# Mutations in a minibinder against HypA

The target was hydrogenase maturation factor HypA from Eubacteriales.

Target sequence: MHEVSIMESTMNIISEKARENDLKVISKITIKIGELSGVMPDALTFAFNSLSRGTIAEGAEFLIERVDATAMCDECGIIFEIDHFNKLCPKCNKFSANILSGYELYVNTIEGE

Starting binder sequence: RRRRLRLYFWITEDGIFIFPDSPERPPPALRRLPRLRPRPPSIFRVDGLPFLFIPLDASPEAIRRALAAFREAVR

Co-folded model of the target and the binder:
Amino acid sequence: MHEVSIMESTMNIISEKARENDLKVISKITIKIGELSGVMPDALTFAFNSLSRGTIAEGAEFLIERVDATAMCDECGIIFEIDHFNKLCPKCNKFSANILSGYELYVNTIEGE
Amino acid sequence: RRRRLRLYFWITEDGIFIFPDSPERPPPALRRLPRLRPRPPSIFRVDGLPFLFIPLDASPEAIRRALAAFREAVR
Repeated sequence: MHEVSIMESTMNIISEKARENDLKVISKITIKIGELSGVMPDALTFAFNSLSRGTIAEGAEFLIERVDATAMCDECGIIFEIDHFNKLCPKCNKFSANILSGYELYVNTIEGE
Repeated sequence: RRRRLRLYFWITEDGIFIFPDSPERPPPALRRLPRLRPRPPSIFRVDGLPFLFIPLDASPEAIRRALAAFREAVR
């Protein structure tokens, strides 16, 4: 997934949404990024800073909120934290494919006036 | 004057998905949607719930029209 192309498309949609709501300036953008999304937060922030210059979002706070990766055990039903390398249930010591969170990648909110 | 907009623009490698009354959590059905590459923005329905898909290469004009159409579809 290429962060510059993603940010460019996202900024186009954000700008149109701001226009629809009569916002002249965007002061804050909040994005949710899951641990399993494959998106590097620093790369996305760099893309935002580059692409926002000269737009209504120039100088906006770009807040990234991380979302922990979690799974539910197929055997015992407990919910536990996972990462790319460890998806074993701590009680059953079995591999879980029932991932409940961690793939998030979305724009949550914008603020402006 | 100062306003906060809840957007819930879900980003994928194929494009951006927009839901009408997005919860704070991602809808579970999003991961089950087929891989799509419609050229124009499109409105799909999953279990009767409309959502908007915007491909990554959509023009600003196409985006404007799609968002207007989506507001009517959600109404």

All structures and changes in binding reported here were predicted, not measured.

## Ile16Val

In the predictions, Ile16Val appeared to boost binding, and this design became the reference, the best so far and the basis for further mutation. On a binder strand, isoleucine had touched Ser9, Thr10 and Ile13 of the target helix. Valine kept only Ile13, while binder Ile11 gained contact with target Thr10. The smaller side chain may have let its neighbour settle against the helix.

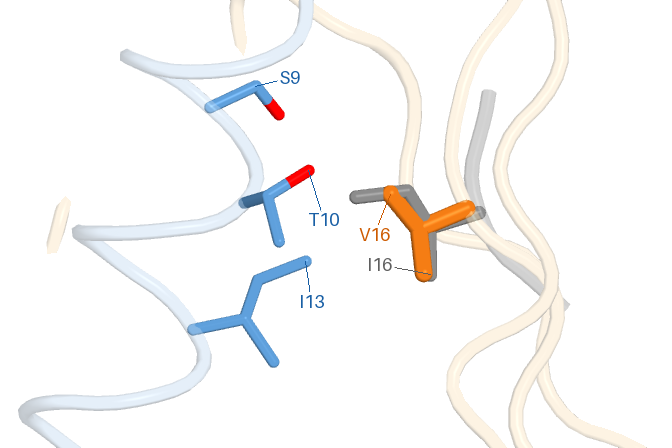
Ile16Val with target Ser9, Thr10 and Ile13, showing the old side chain in gray, the new in orange and the target residues in blue. In every panel, a dashed line is a polar contact in that particular model; the text goes by what most predictions agree on, which may be fewer bonds.

## Leu7Met

Predicted affinity with Leu7Met was diminished versus the reference, and the mutation was dropped. This loop residue kept its backbone hydrogen bond to target Asn108 and its contacts with Lys17, Val107 and Ile110, and added Thr109. The contacts did not explain the loss.

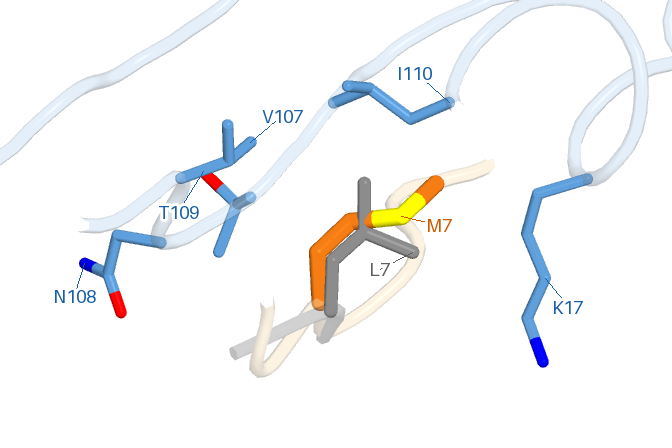
Leu7Met with target Lys17 and Val107 through Ile110.

## Phe9Leu + Ile11Leu + Pro60Arg

When Phe9Leu + Ile11Leu + Pro60Arg was introduced, modelled binding improved, and all three entered the reference. Binder Leu9 kept target Ile13 and Val107 but gave up Ile14 and Lys17, while binder Leu11 preserved isoleucine's contacts. Both stayed hydrogen-bonded to the target strand. Binder Arg60 reached target Asn12, and binder Leu56 lost target Ser9. Leucines may fit better between the target's helix and strand, but no mutation was tested alone.

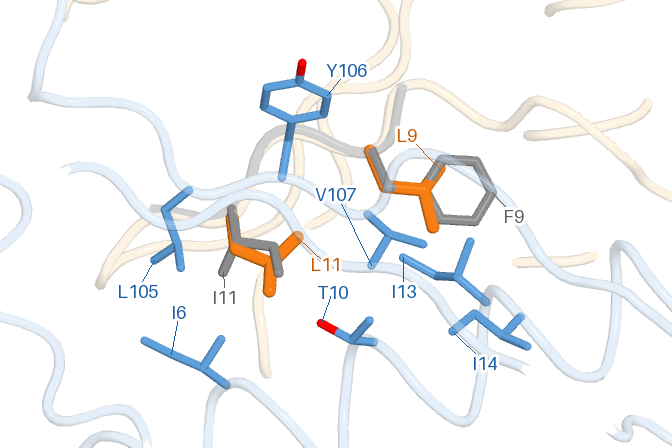
Phe9Leu and Ile11Leu with target Ile6, Thr10, Ile13, Ile14 and Leu105 through Val107.

## Arg6His + Ile54Leu + Arg64Tyr + Leu67Lys

Arg6His + Ile54Leu + Arg64Tyr + Leu67Lys was of interest because it greatly impaired predicted binding, and it was discarded. Binder His6 met target Thr109, but binder Leu54 only grazed target Ile13. On the binder helix, Tyr64 lost the salt bridge to target Glu16, while Lys67 formed one but left target Lys17 and Glu20. Binder Ile63 also lost its contacts, suggesting that the two helices had loosened.

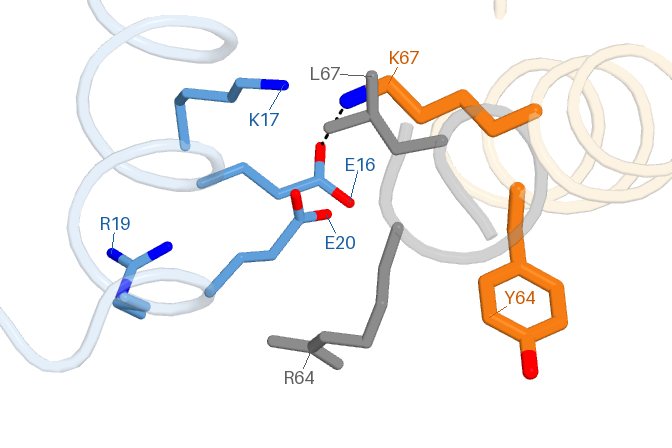
Leu67Lys and Arg64Tyr with target Glu16, Lys17, Arg19 and Glu20.

## Leu5Thr + Tyr8Ile + Leu56Gln

Against the reference, Leu5Thr + Tyr8Ile + Leu56Gln was predicted to give a much poorer binder and was not kept. Binder Thr5 lost side-chain contact with target Leu23 and Ile110, and binder Gln56 with target Ile6. Binder Ile8 touched target Tyr106 but lacked the backbone bond to Val107. Replacing two leucines with polar residues probably cost hydrophobic packing.

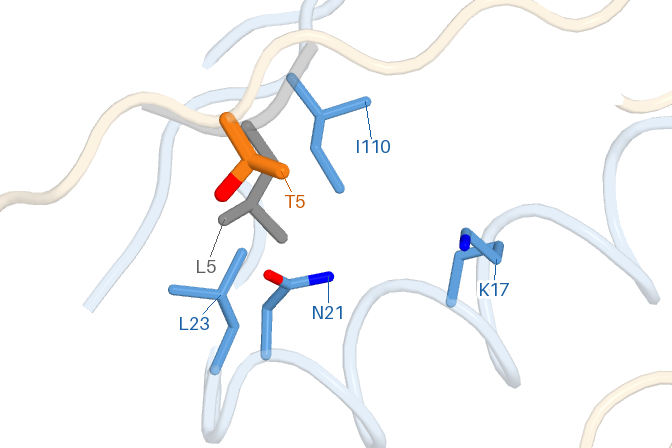
Leu5Thr with target Lys17, Asn21, Leu23 and Ile110.

## Val16Trp + Ile63Met + Arg64Leu

As modelled, Val16Trp + Ile63Met + Arg64Leu appeared to compromise binding severely, so the reference stood. Binder Trp16 reached target Ser9 and hydrogen-bonded to Thr10, but binder Leu11 lost that threonine and binder Tyr8 lost its backbone bond to target Val107. The bulky ring may have disturbed the adjacent strand. On the binder helix, Met63 kept only target Ile13, and Leu64 could form no salt bridge.

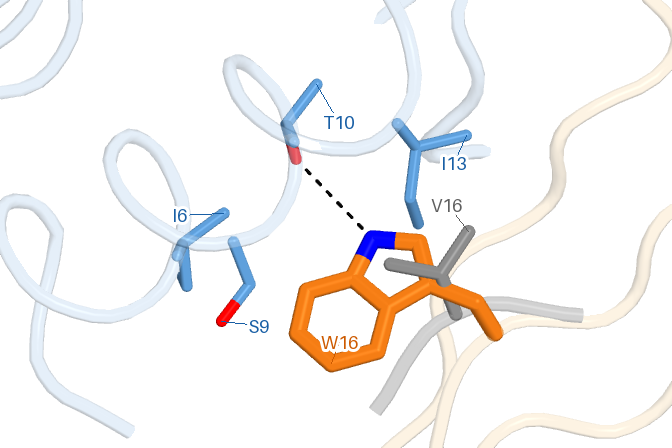
Val16Trp with target Ile6, Ser9, Thr10 and Ile13.

## Pro20Thr

Predicted affinity with Pro20Thr stayed near that of the reference, which was retained. Neither residue at this binder loop position made lasting contact with the target. Elsewhere, binder Ile63 lost target Asn12 and binder Leu67 lost target Glu20, at no evident cost.

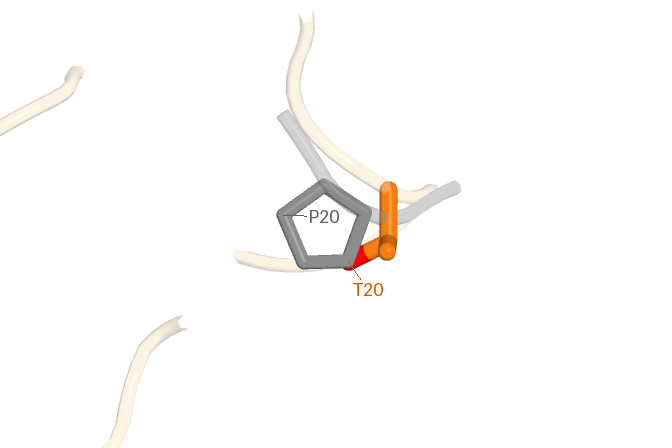
Pro20Thr, with no target residue near enough to draw.

## Tyr8Arg

When Tyr8Arg was introduced, computed binding stayed about the same, and the mutation was not adopted. Tyrosine had contributed a backbone bond to target Val107, which arginine only skimmed. Neither side chain lay firmly against the target, which may explain the tolerance.

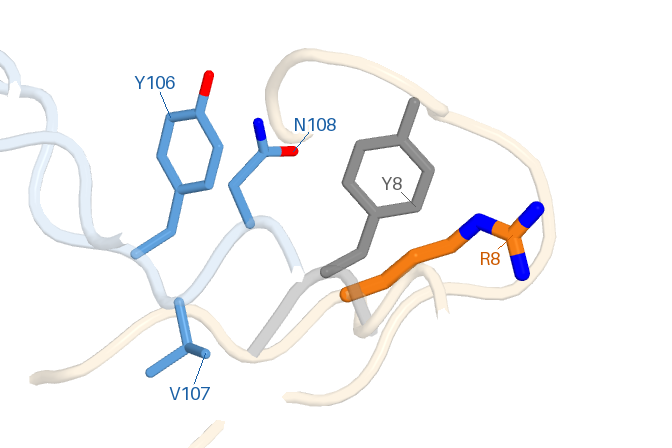
Tyr8Arg with target Tyr106, Val107 and Asn108.

## Leu7Met + Tyr8Arg + Glu13Pro + Phe44Val

Leu7Met + Tyr8Arg + Glu13Pro + Phe44Val merited attention because it improved predicted binding, and it became the reference. Binder Met7 kept target Lys17 and Ile110 and extended its packing to Ile14, Val107, Asn108 and Thr109. Binder Arg8 held the backbone bond to target Val107. The binder's Pro13 and Val44 made little or no contact, while its Arg31 gained target Leu100.

Methionine alone had been unfavorable when the binder still carried Phe9. The smaller Leu9 may have opened a path to target Ile14, although this design did not isolate that effect.

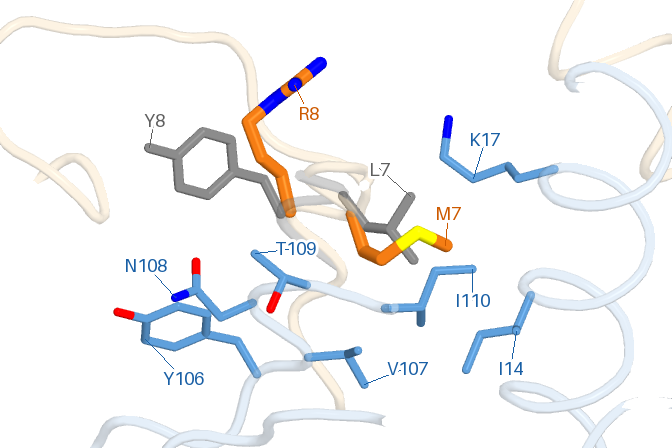
Leu7Met and Tyr8Arg with target Ile14, Lys17 and Tyr106 through Ile110.

## Arg4Val + Leu5Ser + Thr12Tyr + Pro13Met

Relative to the reference, Arg4Val + Leu5Ser + Thr12Tyr + Pro13Met was predicted to leave a far poorer binder and was rejected. Binder Val4 lost the salt bridge to target Glu111. Binder Ser5 kept its backbone bond but no longer covered target Asn21, Leu23 and Ile110. Binder positions 12 and 13 had little contact before or after, so the first two mutations were the likelier causes.

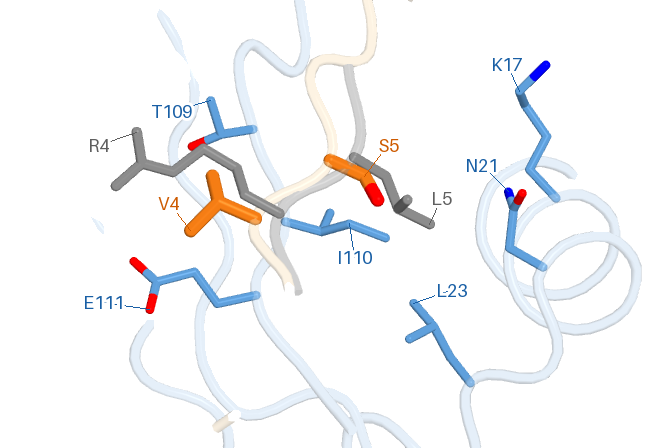
Leu5Ser and Arg4Val with target Lys17, Asn21, Leu23 and Thr109 through Glu111.

## Met7Phe

In the predictions, Met7Phe appeared to weaken binding sharply, and methionine stayed. Phenylalanine rested only on target Lys17 and Ile110, and the backbone bonds from binder positions 7 and 8 to target Asn108 and Val107 disappeared. The rigid ring probably could not fit without disrupting the strand pairing.

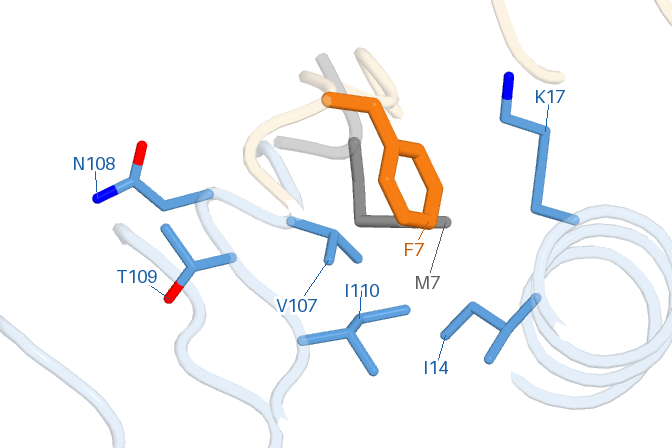
Met7Phe with target Ile14, Lys17 and Val107 through Ile110.

## Arg64Asp

Computed affinity with Arg64Asp was essentially retained, and the reference did not change. Arginine had touched target Glu16 but lain near the positive Arg19, whereas aspartate lay near the negative Glu16 and Glu20. One repulsion may simply have replaced another on this mixed-charge surface.

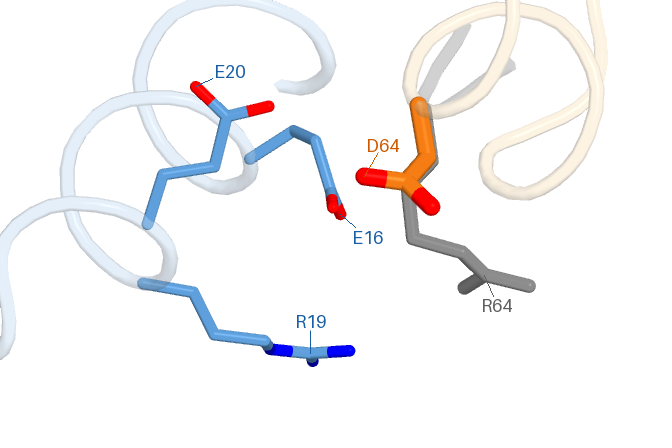
Arg64Asp with target Glu16, Arg19 and Glu20.

## Val16Ile + Phe19Arg + Pro26Ala

With Val16Ile + Phe19Arg + Pro26Ala introduced, binding was expected to stay about the same, and none was carried forward. Binder Ile16 regained target Ser9 and Thr10. Binder positions 19 and 26 both left target Tyr106, but the alanine met target Tyr103 and Glu104, and binder Arg8 engaged target Tyr106 and Asn108. Gains and losses may have cancelled.

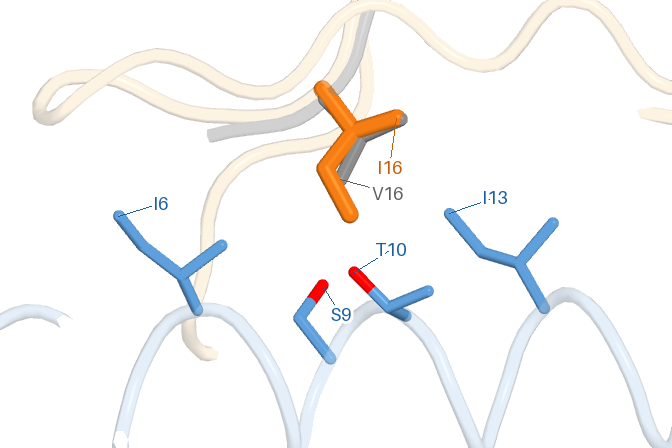
Val16Ile with target Ile6, Ser9, Thr10 and Ile13.

## Leu56Val

Leu56Val was worth noting because it impaired predicted binding, and leucine was kept. From a binder loop, leucine had rested on Ser5 and Ile6 at the start of the target helix. Valine scarcely reached them and was probably too short.

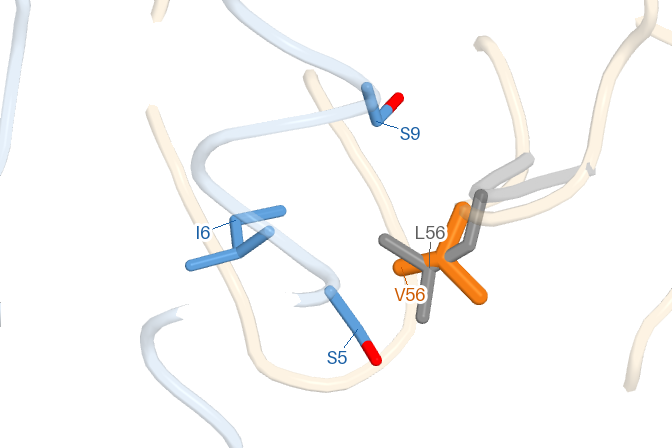
Leu56Val with target Ser5, Ile6 and Ser9.

## Leu67Tyr

Against the reference, Leu67Tyr was predicted to yield a much weaker binder and was dropped. Leucine had lain against target Glu16, whereas tyrosine only brushed Ile13 and Glu16. Binder Ile63 also lost target Asn12, and binder Arg2 its salt bridge to target Glu111. The ring may have fitted poorly between the helices.

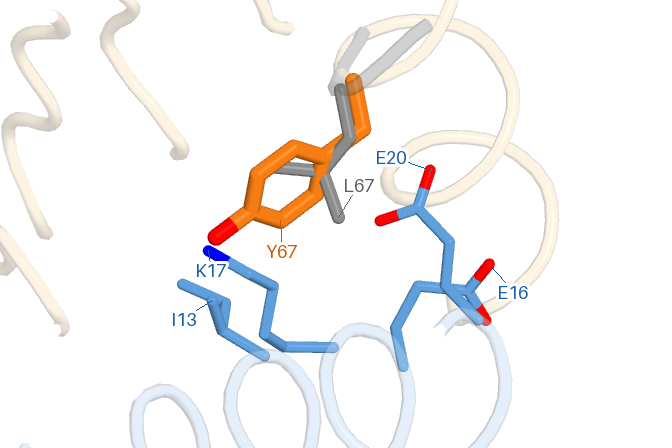
Leu67Tyr with target Ile13, Glu16, Lys17 and Glu20.

## Leu11Ile + Phe19Val + Leu56Ile

As modelled, Leu11Ile + Phe19Val + Leu56Ile appeared to compromise binding and was not adopted. Binder Ile11 kept leucine's contacts and added target Thr10, but binder Val19 lost target Tyr106 and binder Ile56 lost target Ile6. These hydrophobic losses were plausible causes, though their effects were not separated.

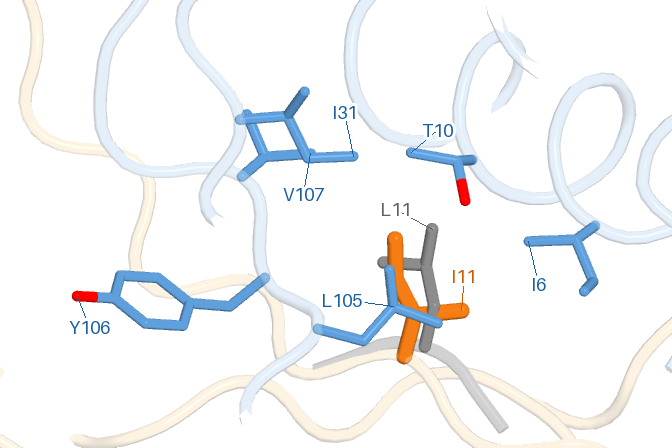
Leu11Ile with target Ile6, Thr10, Ile31 and Leu105 through Val107.

## Final design and target preferences

The best design carried Leu7Met + Tyr8Arg + Phe9Leu + Ile11Leu + Glu13Pro + Ile16Val + Phe44Val + Pro60Arg. It was predicted to bind far better than the start, with a confidently modelled interface.

Final binder sequence: RRRRLRMRLWLTPDGVFIFPDSPERPPPALRRLPRLRPRPPSIVRVDGLPFLFIPLDASREAIRRALAAFREAVR

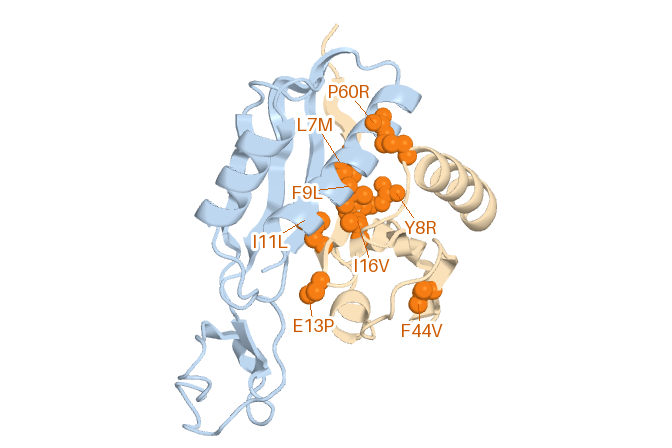
The final complex, with the target in pale blue, the binder in pale orange and the mutated side chains as orange spheres.

The predictions favored a binder whose residues 3 to 11 paired through the backbone with target Leu105 to Gly112 and laid aliphatic side chains between that strand and the target helix. Binder Leu5, Met7, Leu9 and Leu11 filled this role, with a compact Val16 alongside, although methionine was favored only in combination with other mutations. At the edges, the favored design placed binder Leu56 on target Ile6, binder Trp10 and Phe19 on target Tyr106, and binder Ile63 and Leu67 along the target helix. Binder arginines paired with target Glu16, Glu20 and Glu111, while binder positions 8, 20 and 64 tolerated the single mutations tried.

The predictions disfavored aromatic rings at binder positions 7 and 67 and a shorter side chain at 56. On the weaker evidence of combined mutations, they also disfavored small polar residues at 5 and tryptophan at 16. Added contacts alone did not ensure better predicted binding, and side chains that fitted without disturbing the strand pairing or helix packing generally fared best.